# A nanobody against an acidic face of a response regulatory domain

An aspartate on an exposed helix, one turn from a leucine and next to an arginine, marks the site considered here on the target, a response regulatory domain-containing protein. Nearby glutamates make the surface largely acidic. All structures and binding outcomes described below come from computation, not from measurement.

Target sequence: MGKTILAVDDELQTRDFVSTVLEENGYTPVLAENGEEAMEIIRQNKPDLVILDIMMPKQSGIKMYRELKRTESFKDIPVIVCSGLPRRTYLRAQAALTETSGESVPEPDAYIEKPVTPERLEDTIKKVLG

Starting nanobody: EVQLVESGGGLVQPGGSLTLSCAASGFLVSNAKMAWYRQAPGKKRELVAYILWSGTTDYMKSVKGRFTISRDNAKNSVYLQMNSLRAEDTAVYYCAARQRGSPLIYWGQGTLVTVSS

Co-folded model of the target and the binder:
């Protein structure tokens, strides 16, 4: 039984790293290069977990995260943010969008600042999925 | 002993196609992550595409839609079908393997692809 984990990152080398960690730990990776592609995948087949880089050029991961959490059928999908952006900067950006839109979103289930070791990613996934 | 032997490189016109092959021995390609890398003169070696042992594939942005990585478990081989080739695809292409549960990456000797008029 392998849980399906969607990894969203615009850099091939990062998707390569994440997918390797996922397979080594018995998970089934699904890969997306940007938020638009990721949302199409999610609409077709909900993953058990999303690992999301918020620093992507076309559709920011911040906006994708908000869309995911504001969509009733997807809001309960756990999310690990794994990004080079410091957590405080991410939280400030989300707060600004909340002020503009009037809608808040929950914090992600985990936030990992890059660079990340295989062990830290593995441990975080286990904690989030139980 | 692990060995990776690439073949299929050559000279091709822009817009042409080539198929690269990587014959593996000493391990099963079905139990490994297989990848193609390339290195152009004066540039860093870069990851082009990979196939996970589950069969999931991934590609660098500039080759997506033009290149296809595939695997034949019966022949214990991995392929890179390269279509719509451009001058920028000129490089030595390397097959690489990482076996399940190992941090070690094994490399082939490389095969030269030249895209020129």
């Amino acid at each position: 039984m392998g849980k399906t984990i969607l990894a969203v990152d615009d850099e091939l080398q990062t998707r390569d790293f994440v997918s390797t960690v996922l397979e080594e730990n018995g998970y089934t990776p699904v890969l997306a290069e940007n938020g638009e592609e990721a949302m199409e995948i999610i609409r077709q087949n909900k993953p058990d977990l999303v690992i999301l880089d918020i620093m992507m050029p076309k559709q920011s991961g911040i906006k994708m995260y908000r869309e995911l959490k504001r969509t009733e059928s997807f809001k309960d999908i756990p999310v690990i943010v794994c990004s080079g952006l410091p957590r405080r900067t991410y939280l400030r950006a989300q707060a600004a969008l909340t002020e503009t839109s009037g809608e808040s979103v929950p914090e992600p289930d985990a936030y990992i600042e890059k660079p990340v070791t295989p062990e830290r990613l593995e441990d975080t996934i286990k904690k989030v999925l139980g | 002993e692990v060995q990776l032997v690439e073949s299929g490189g050559g000279l091709v016109q822009p817009g042409g196609s080539l198929t690269l092959s990587c014959a593996a021995s000493g391990f099963l390609v079905s139990n490994a992550k297989m990848a193609w890398y390339r290195q152009a003169p004066g540039k860093k070696r870069e990851l082009v595409a990979y196939i996970l042992w589950s069969g999931t594939t991934d590609y660098m942005k500039s080759v997506k839609g033009r290149f296809t990585i595939s695997r034949d478990n019966a022949k214990n081989s991995v392929y890179l079908q390269m279509n719509s080739l451009r001058a920028e695809d000129t490089a030595v292409y390397y097959c690489a393997a990482r076996q399940r549960g190992s941090p070690l990456i094994y490399w082939g000797q490389g095969t030269l692809v030249t895209v020129s008029s």

Residues are numbered sequentially along each chain, not by an antibody convention. In the starting model the aspartate, target Asp16, pairs with Lys33 of the binder's CDR1. CDR2 lies along the helix from target Leu12 to Glu24 and reaches Pro29 and Leu31 on the adjoining strand, while CDR3 meets Thr20 and Glu24. Each mutant is made from the incumbent, the best design so far, and compared with it.

## CDR3 at the helix and CDR2 at the strand

The edit R98K replaces a CDR3 arginine that rests against target Thr20. If it is made, binding is predicted to be far better, and the mutant becomes the incumbent. Lys98 keeps the Thr20 contact and adds a salt bridge to target Glu24, although binder Lys33 loses a hydrogen bond to the Asp16 backbone. Since arginine and lysine are both positive, the gain probably reflects where the charge is placed.

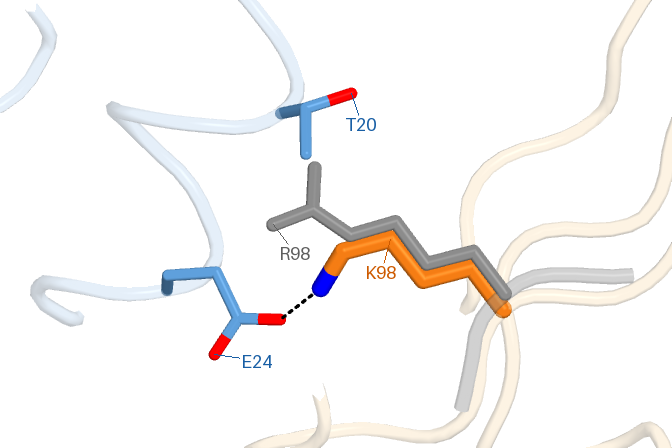
R98K beside target Thr20 and Glu24, with the old side chain in gray, the new one in orange and the target's residues in blue. Dashes in these pictures mark polar contacts in a single prediction; the description keeps to bonds found in a majority of the models.

The next mutant combines T56V and Y59F in CDR2, where Thr56 lies against target Leu31 and Tyr59 only grazes Leu12 and Arg15. Predicted binding improves, and both edits are carried forward. Val56 and Phe59 make the same contacts as their predecessors, so the contacts do not explain the gain. Each edit removes a hydroxyl near a target leucine, which may suit this nonpolar patch, but neither can be credited alone.

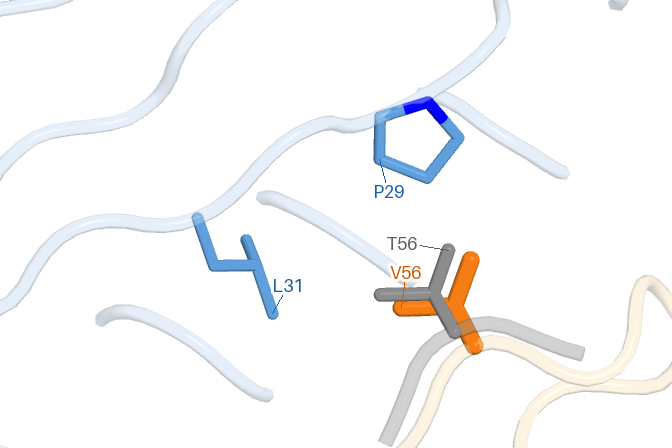
T56V beside target Pro29 and Leu31.

K98N exchanges the binder lysine that touches target Thr20 and pairs with Glu24 for a shorter, neutral amide. The modelled interaction loses a great deal of strength against the incumbent, and Lys98 stays. Asn98 scarcely reaches either target residue, which suggests that the position needs length as well as a well-placed charge.

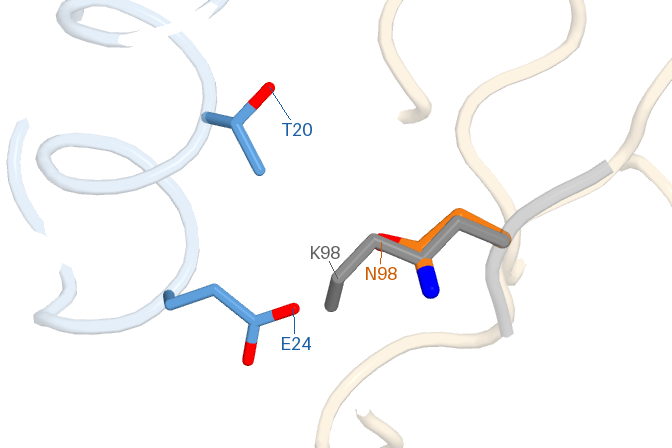
K98N with target Thr20 and Glu24.

D58E lengthens a CDR2 aspartate that sits against target Leu12 and Leu31 and forms a salt bridge with Arg15. With this edit in the binder, predicted affinity falls sharply, so Asp58 is retained. Glu58 preserves these contacts and also leans on Arg15, leaving no evident cause for the loss. One possibility is that the extra methylene fits only with strain.

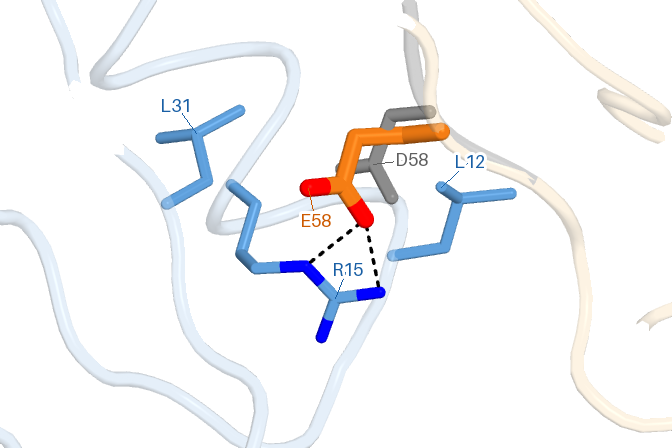
D58E among target Leu12, Arg15 and Leu31.

## The acidic residues along the helix

K33R alters the CDR1 lysine that pairs with target Asp16. Binding is expected to be comparable, and the incumbent keeps its lysine. Arg33 forms the same salt bridge, so either long, positive side chain appears able to serve this aspartate.

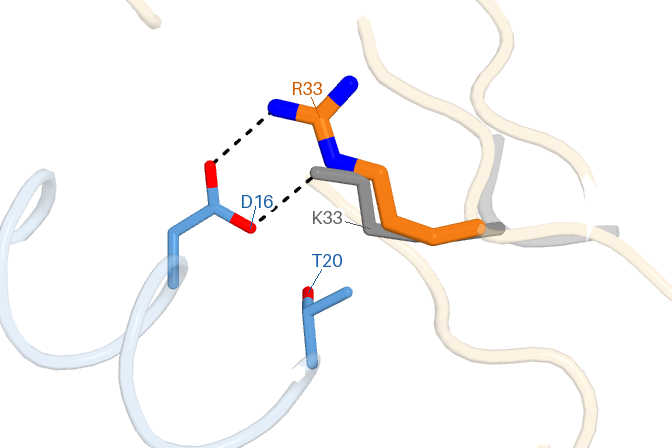
K33R facing target Asp16 and Thr20.

G101R gives a side chain to a CDR3 glycine whose backbone hydrogen-bonds to target Glu24. Computed binding improves, and this mutant becomes the incumbent. Arg101 keeps that bond, lies against Glu24 and hydrogen-bonds to its backbone, and also makes a hydrogen bond to target Asn25 and a salt bridge to Glu122. Elsewhere, binder Trp53 gains contact with target Thr20, and binder Arg100 bonds to the backbone of target Glu23. The benefit plausibly comes from fuller coverage of the end of the helix.

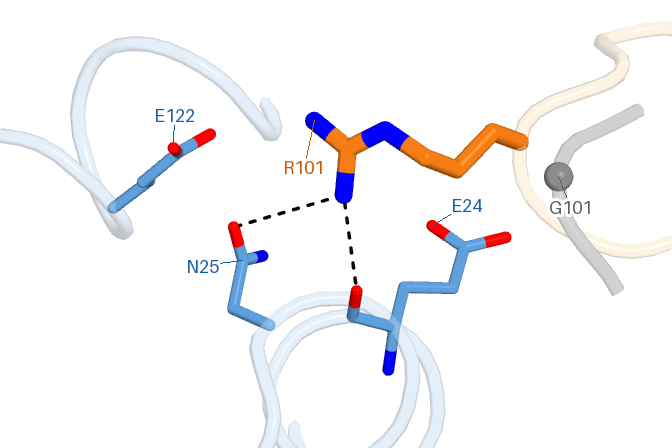
G101R with target Glu24, Asn25 and Glu122.

## The centre of the site and its CDR3 rim

Y50H changes a CDR2 tyrosine that, in the incumbent, covers target Leu12 and Asp16 and hydrogen-bonds to Ser19 and the backbone of Arg15 and Asp16. The predicted interaction is far weaker, and the edit is set aside. His50 touches and hydrogen-bonds to Asp16 alone, and binder Trp53 loses its contact with target Thr20. The smaller ring probably cannot span both the leucine and the polar groups of the helix.

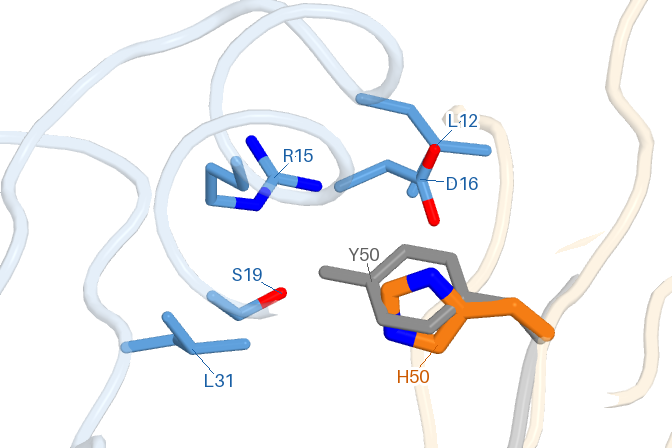
Y50H among target Leu12, Arg15, Asp16, Ser19 and Leu31.

K33H puts an imidazole in place of the binder lysine, which at this stage pairs with target Asp16 and hydrogen-bonds to Thr20. Predicted affinity drops steeply, and Lys33 remains. The mutant cannot be placed reliably on the target, so its contacts are unknown. Histidine is shorter than lysine or arginine and mostly uncharged at neutral pH, which likely makes it a poor partner for Asp16.

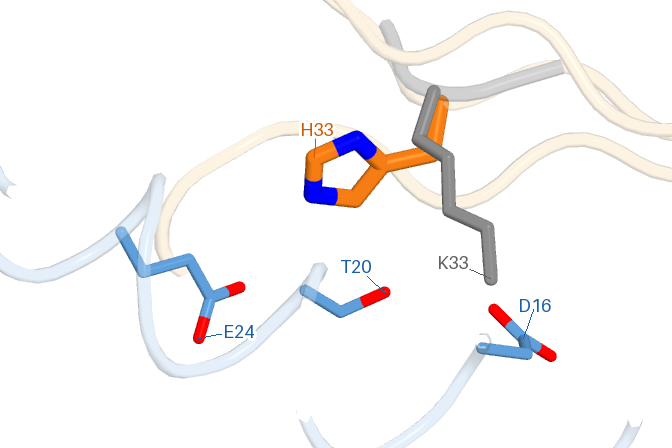
K33H laid onto the earlier design's pose, with target Asp16, Thr20 and Glu24.

W53I replaces the CDR2 indole that lies across target Thr20, Glu23 and Glu24. If this edit is made, binding is expected to be poorer, so the incumbent stands. Ile53 keeps only the hydrogen bond from its backbone to Glu23, and binder Arg101 loses both its packing and its own backbone's bond to Glu24. The broad ring seems to cover the helix and support the neighbouring CDR3 as well.

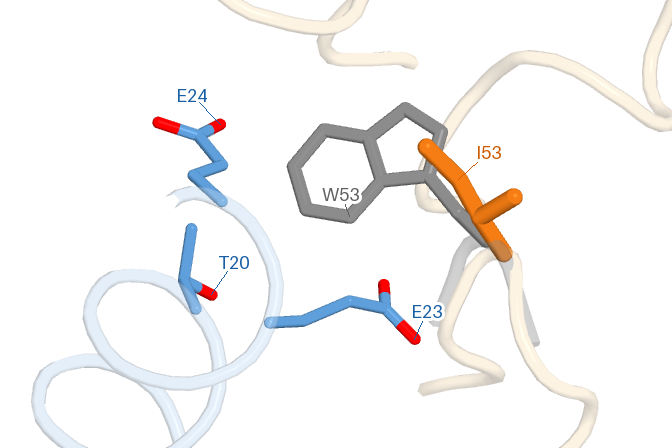
W53I over target Thr20, Glu23 and Glu24.

R101H changes the CDR3 arginine that engages target Glu24, Asn25 and Glu122. Modelled binding holds at about the same level, and Arg101 is kept. His101 retains the packing and hydrogen bonds at Glu24 but reaches neither Asn25 nor Glu122. The advantage over glycine therefore probably lies at Glu24, with the outlying salt bridge adding little.

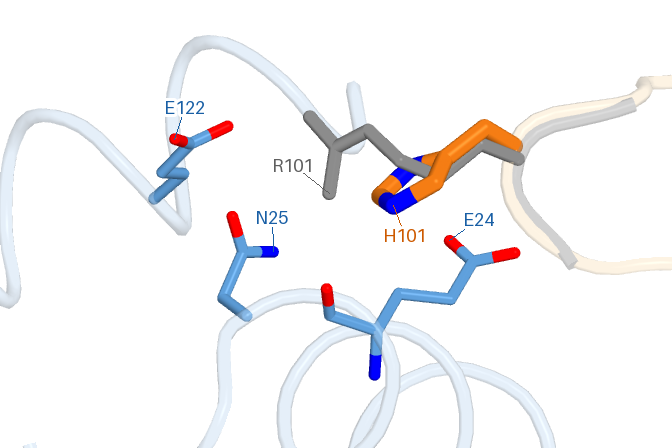
R101H with target Glu24, Asn25 and Glu122.

K33S trades the binder lysine at target Asp16 and Thr20 for a small hydroxyl side chain. The computed interaction is much weaker than the incumbent's, and the edit is dropped. No dependable bound arrangement emerges. Together with the arginine and histidine mutants, this suggests that position 33 needs a positive charge with enough reach to meet Asp16.

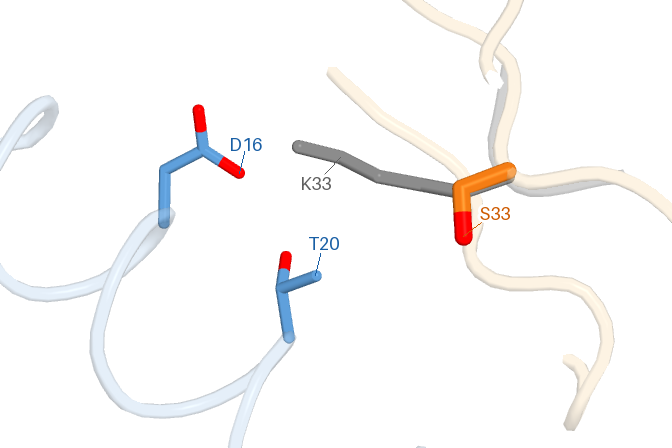
K33S laid onto the earlier design's pose, with target Asp16 and Thr20.

## Along the CDR2 surface

L52I and R101K are made together. Binder Leu52 rests on target Ser19 and Glu23, while Arg101 meets target Glu24, Asn25 and Glu122. With both edits in place, predicted affinity falls a long way, and neither is adopted. Ile52 keeps Glu23 but exchanges Ser19 for Pro29. Lys101 stays against Glu24 but loses the bonds to that residue's backbone, to Asn25 and to Glu122. Binder Tyr50 gains contact with target Leu31, and binder Asp58 comes close to the like charge of target Glu33. A shifted CDR2 may be responsible, but the two edits cannot be separated.

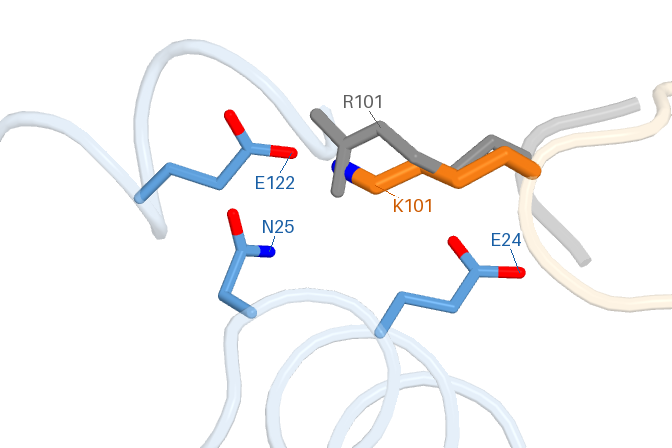
R101K with target Glu24, Asn25 and Glu122.

Another pair joins D58E with F59M. Binder Asp58 pairs with target Arg15 between Leu12 and Leu31, whereas Phe59 merely brushes Leu12 and Arg15. Binding is predicted to be far poorer, and the incumbent is unchanged. The modelled complex is too uncertain to yield contacts. Because D58E alone is strongly unfavorable in an earlier design, it may be enough to explain the result, and the effect of methionine remains unresolved.

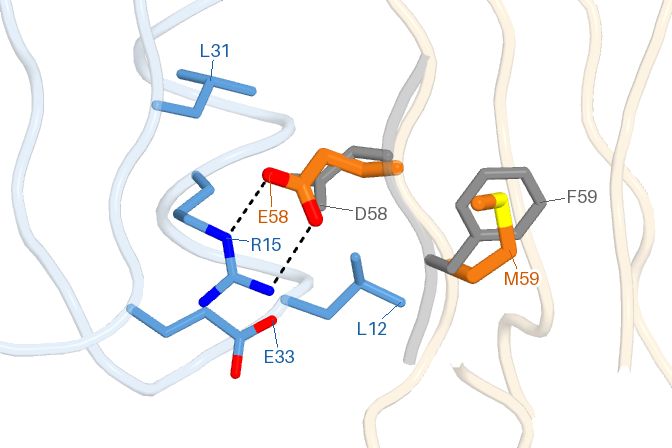
D58E and F59M with target Leu12, Arg15, Leu31 and Glu33.

S54W enlarges a CDR2 serine that hydrogen-bonds to target Glu23 through both backbone and side chain. Predicted binding worsens greatly, so Ser54 stays. The mutant has no trustworthy placement on the target. Tryptophan removes the hydroxyl and probably crowds the turn that receives the glutamate.

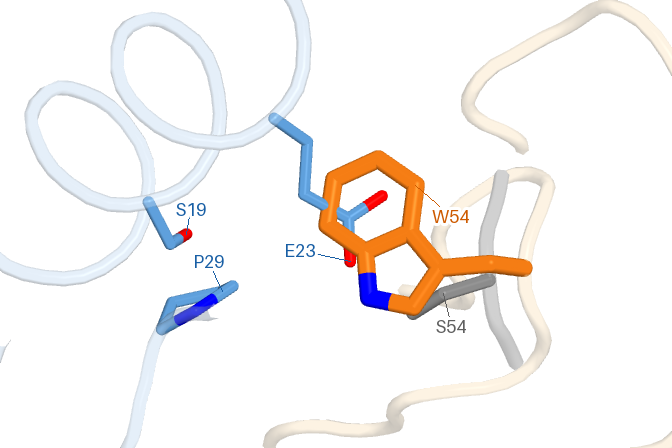
S54W laid onto the earlier design's pose, with target Ser19, Glu23 and Pro29.

Y50W substitutes a larger ring for the binder tyrosine that covers target Leu12 and Asp16 and bonds to Ser19 and the helix backbone. The modelled interaction loses much of its strength, and Tyr50 is retained. Trp50 lies against target Leu12, Asp16 and Leu31 but makes none of those hydrogen bonds. Histidine also forfeits them, which points to the precisely placed phenolic hydroxyl as the important feature.

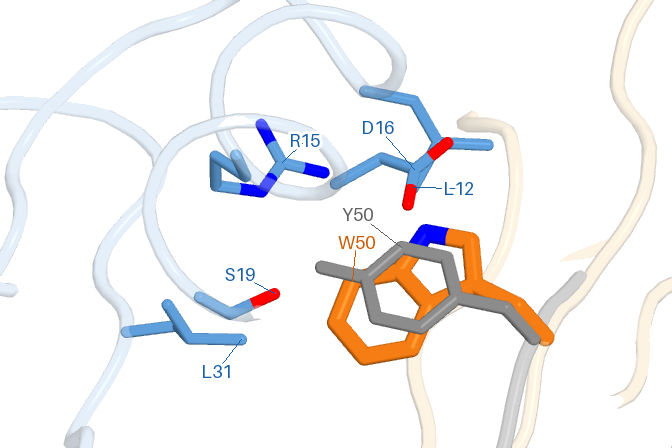
Y50W among target Leu12, Arg15, Asp16, Ser19 and Leu31.

L52V shortens the binder leucine that rests on target Ser19 and Glu23. Expected affinity falls markedly, and the edit is not kept. Val52 touches only Glu23. New contacts from binder Tyr50 and Val56 to target Leu31, and a salt bridge from binder Lys64 to target Glu37, do not compensate. Valine and isoleucine both branch near the backbone and both lose Ser19, suggesting that leucine's shape matters here.

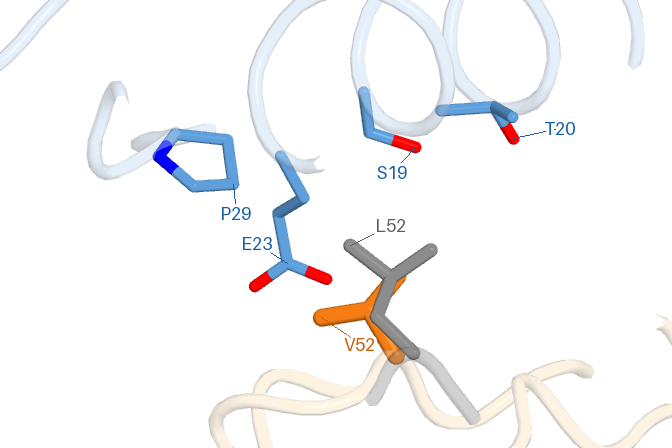
L52V with target Ser19, Thr20, Glu23 and Pro29.

## The interface as a whole

The best design carries T56V, Y59F, R98K and G101R. It is predicted to bind far better than the starting nanobody, and its interface is modelled with confidence.

Final nanobody: EVQLVESGGGLVQPGGSLTLSCAASGFLVSNAKMAWYRQAPGKKRELVAYILWSGVTDFMKSVKGRFTISRDNAKNSVYLQMNSLRAEDTAVYYCAAKQRRSPLIYWGQGTLVTVSS

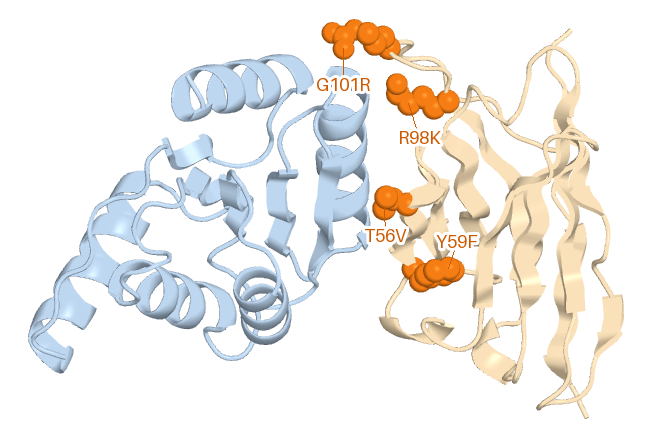
The whole final complex, with the target in pale blue, the binder in pale orange and the side chains that differ from the start as orange spheres.

The predictions favor long, positive side chains opposite the acids of the target helix: lysine or arginine at binder position 33 for Asp16, and lysine at 98 for Glu24. At binder position 101, arginine and histidine serve about equally, apparently by covering Glu24 and bonding to its backbone.

In CDR2 they favor an exact fit. Tyr50 supplies a ring and hydroxyl to the helix, Leu52 reaches target Ser19, Trp53 spreads over target Thr20, Glu23 and Glu24, the small Ser54 holds Glu23, and the short Asp58 pairs with target Arg15. Binder Val56 and Phe59 are favored as a pair, though neither makes a substantial contact in the final model.

The binder changes to avoid are short, neutral residues at 33 or 98, histidine or tryptophan at 50, β-branched residues at 52 or 53, bulk at 54 and a longer acid at 58. On this surface, conserving charge or hydrophobicity is often not enough to preserve predicted binding, because reach and shape must also match.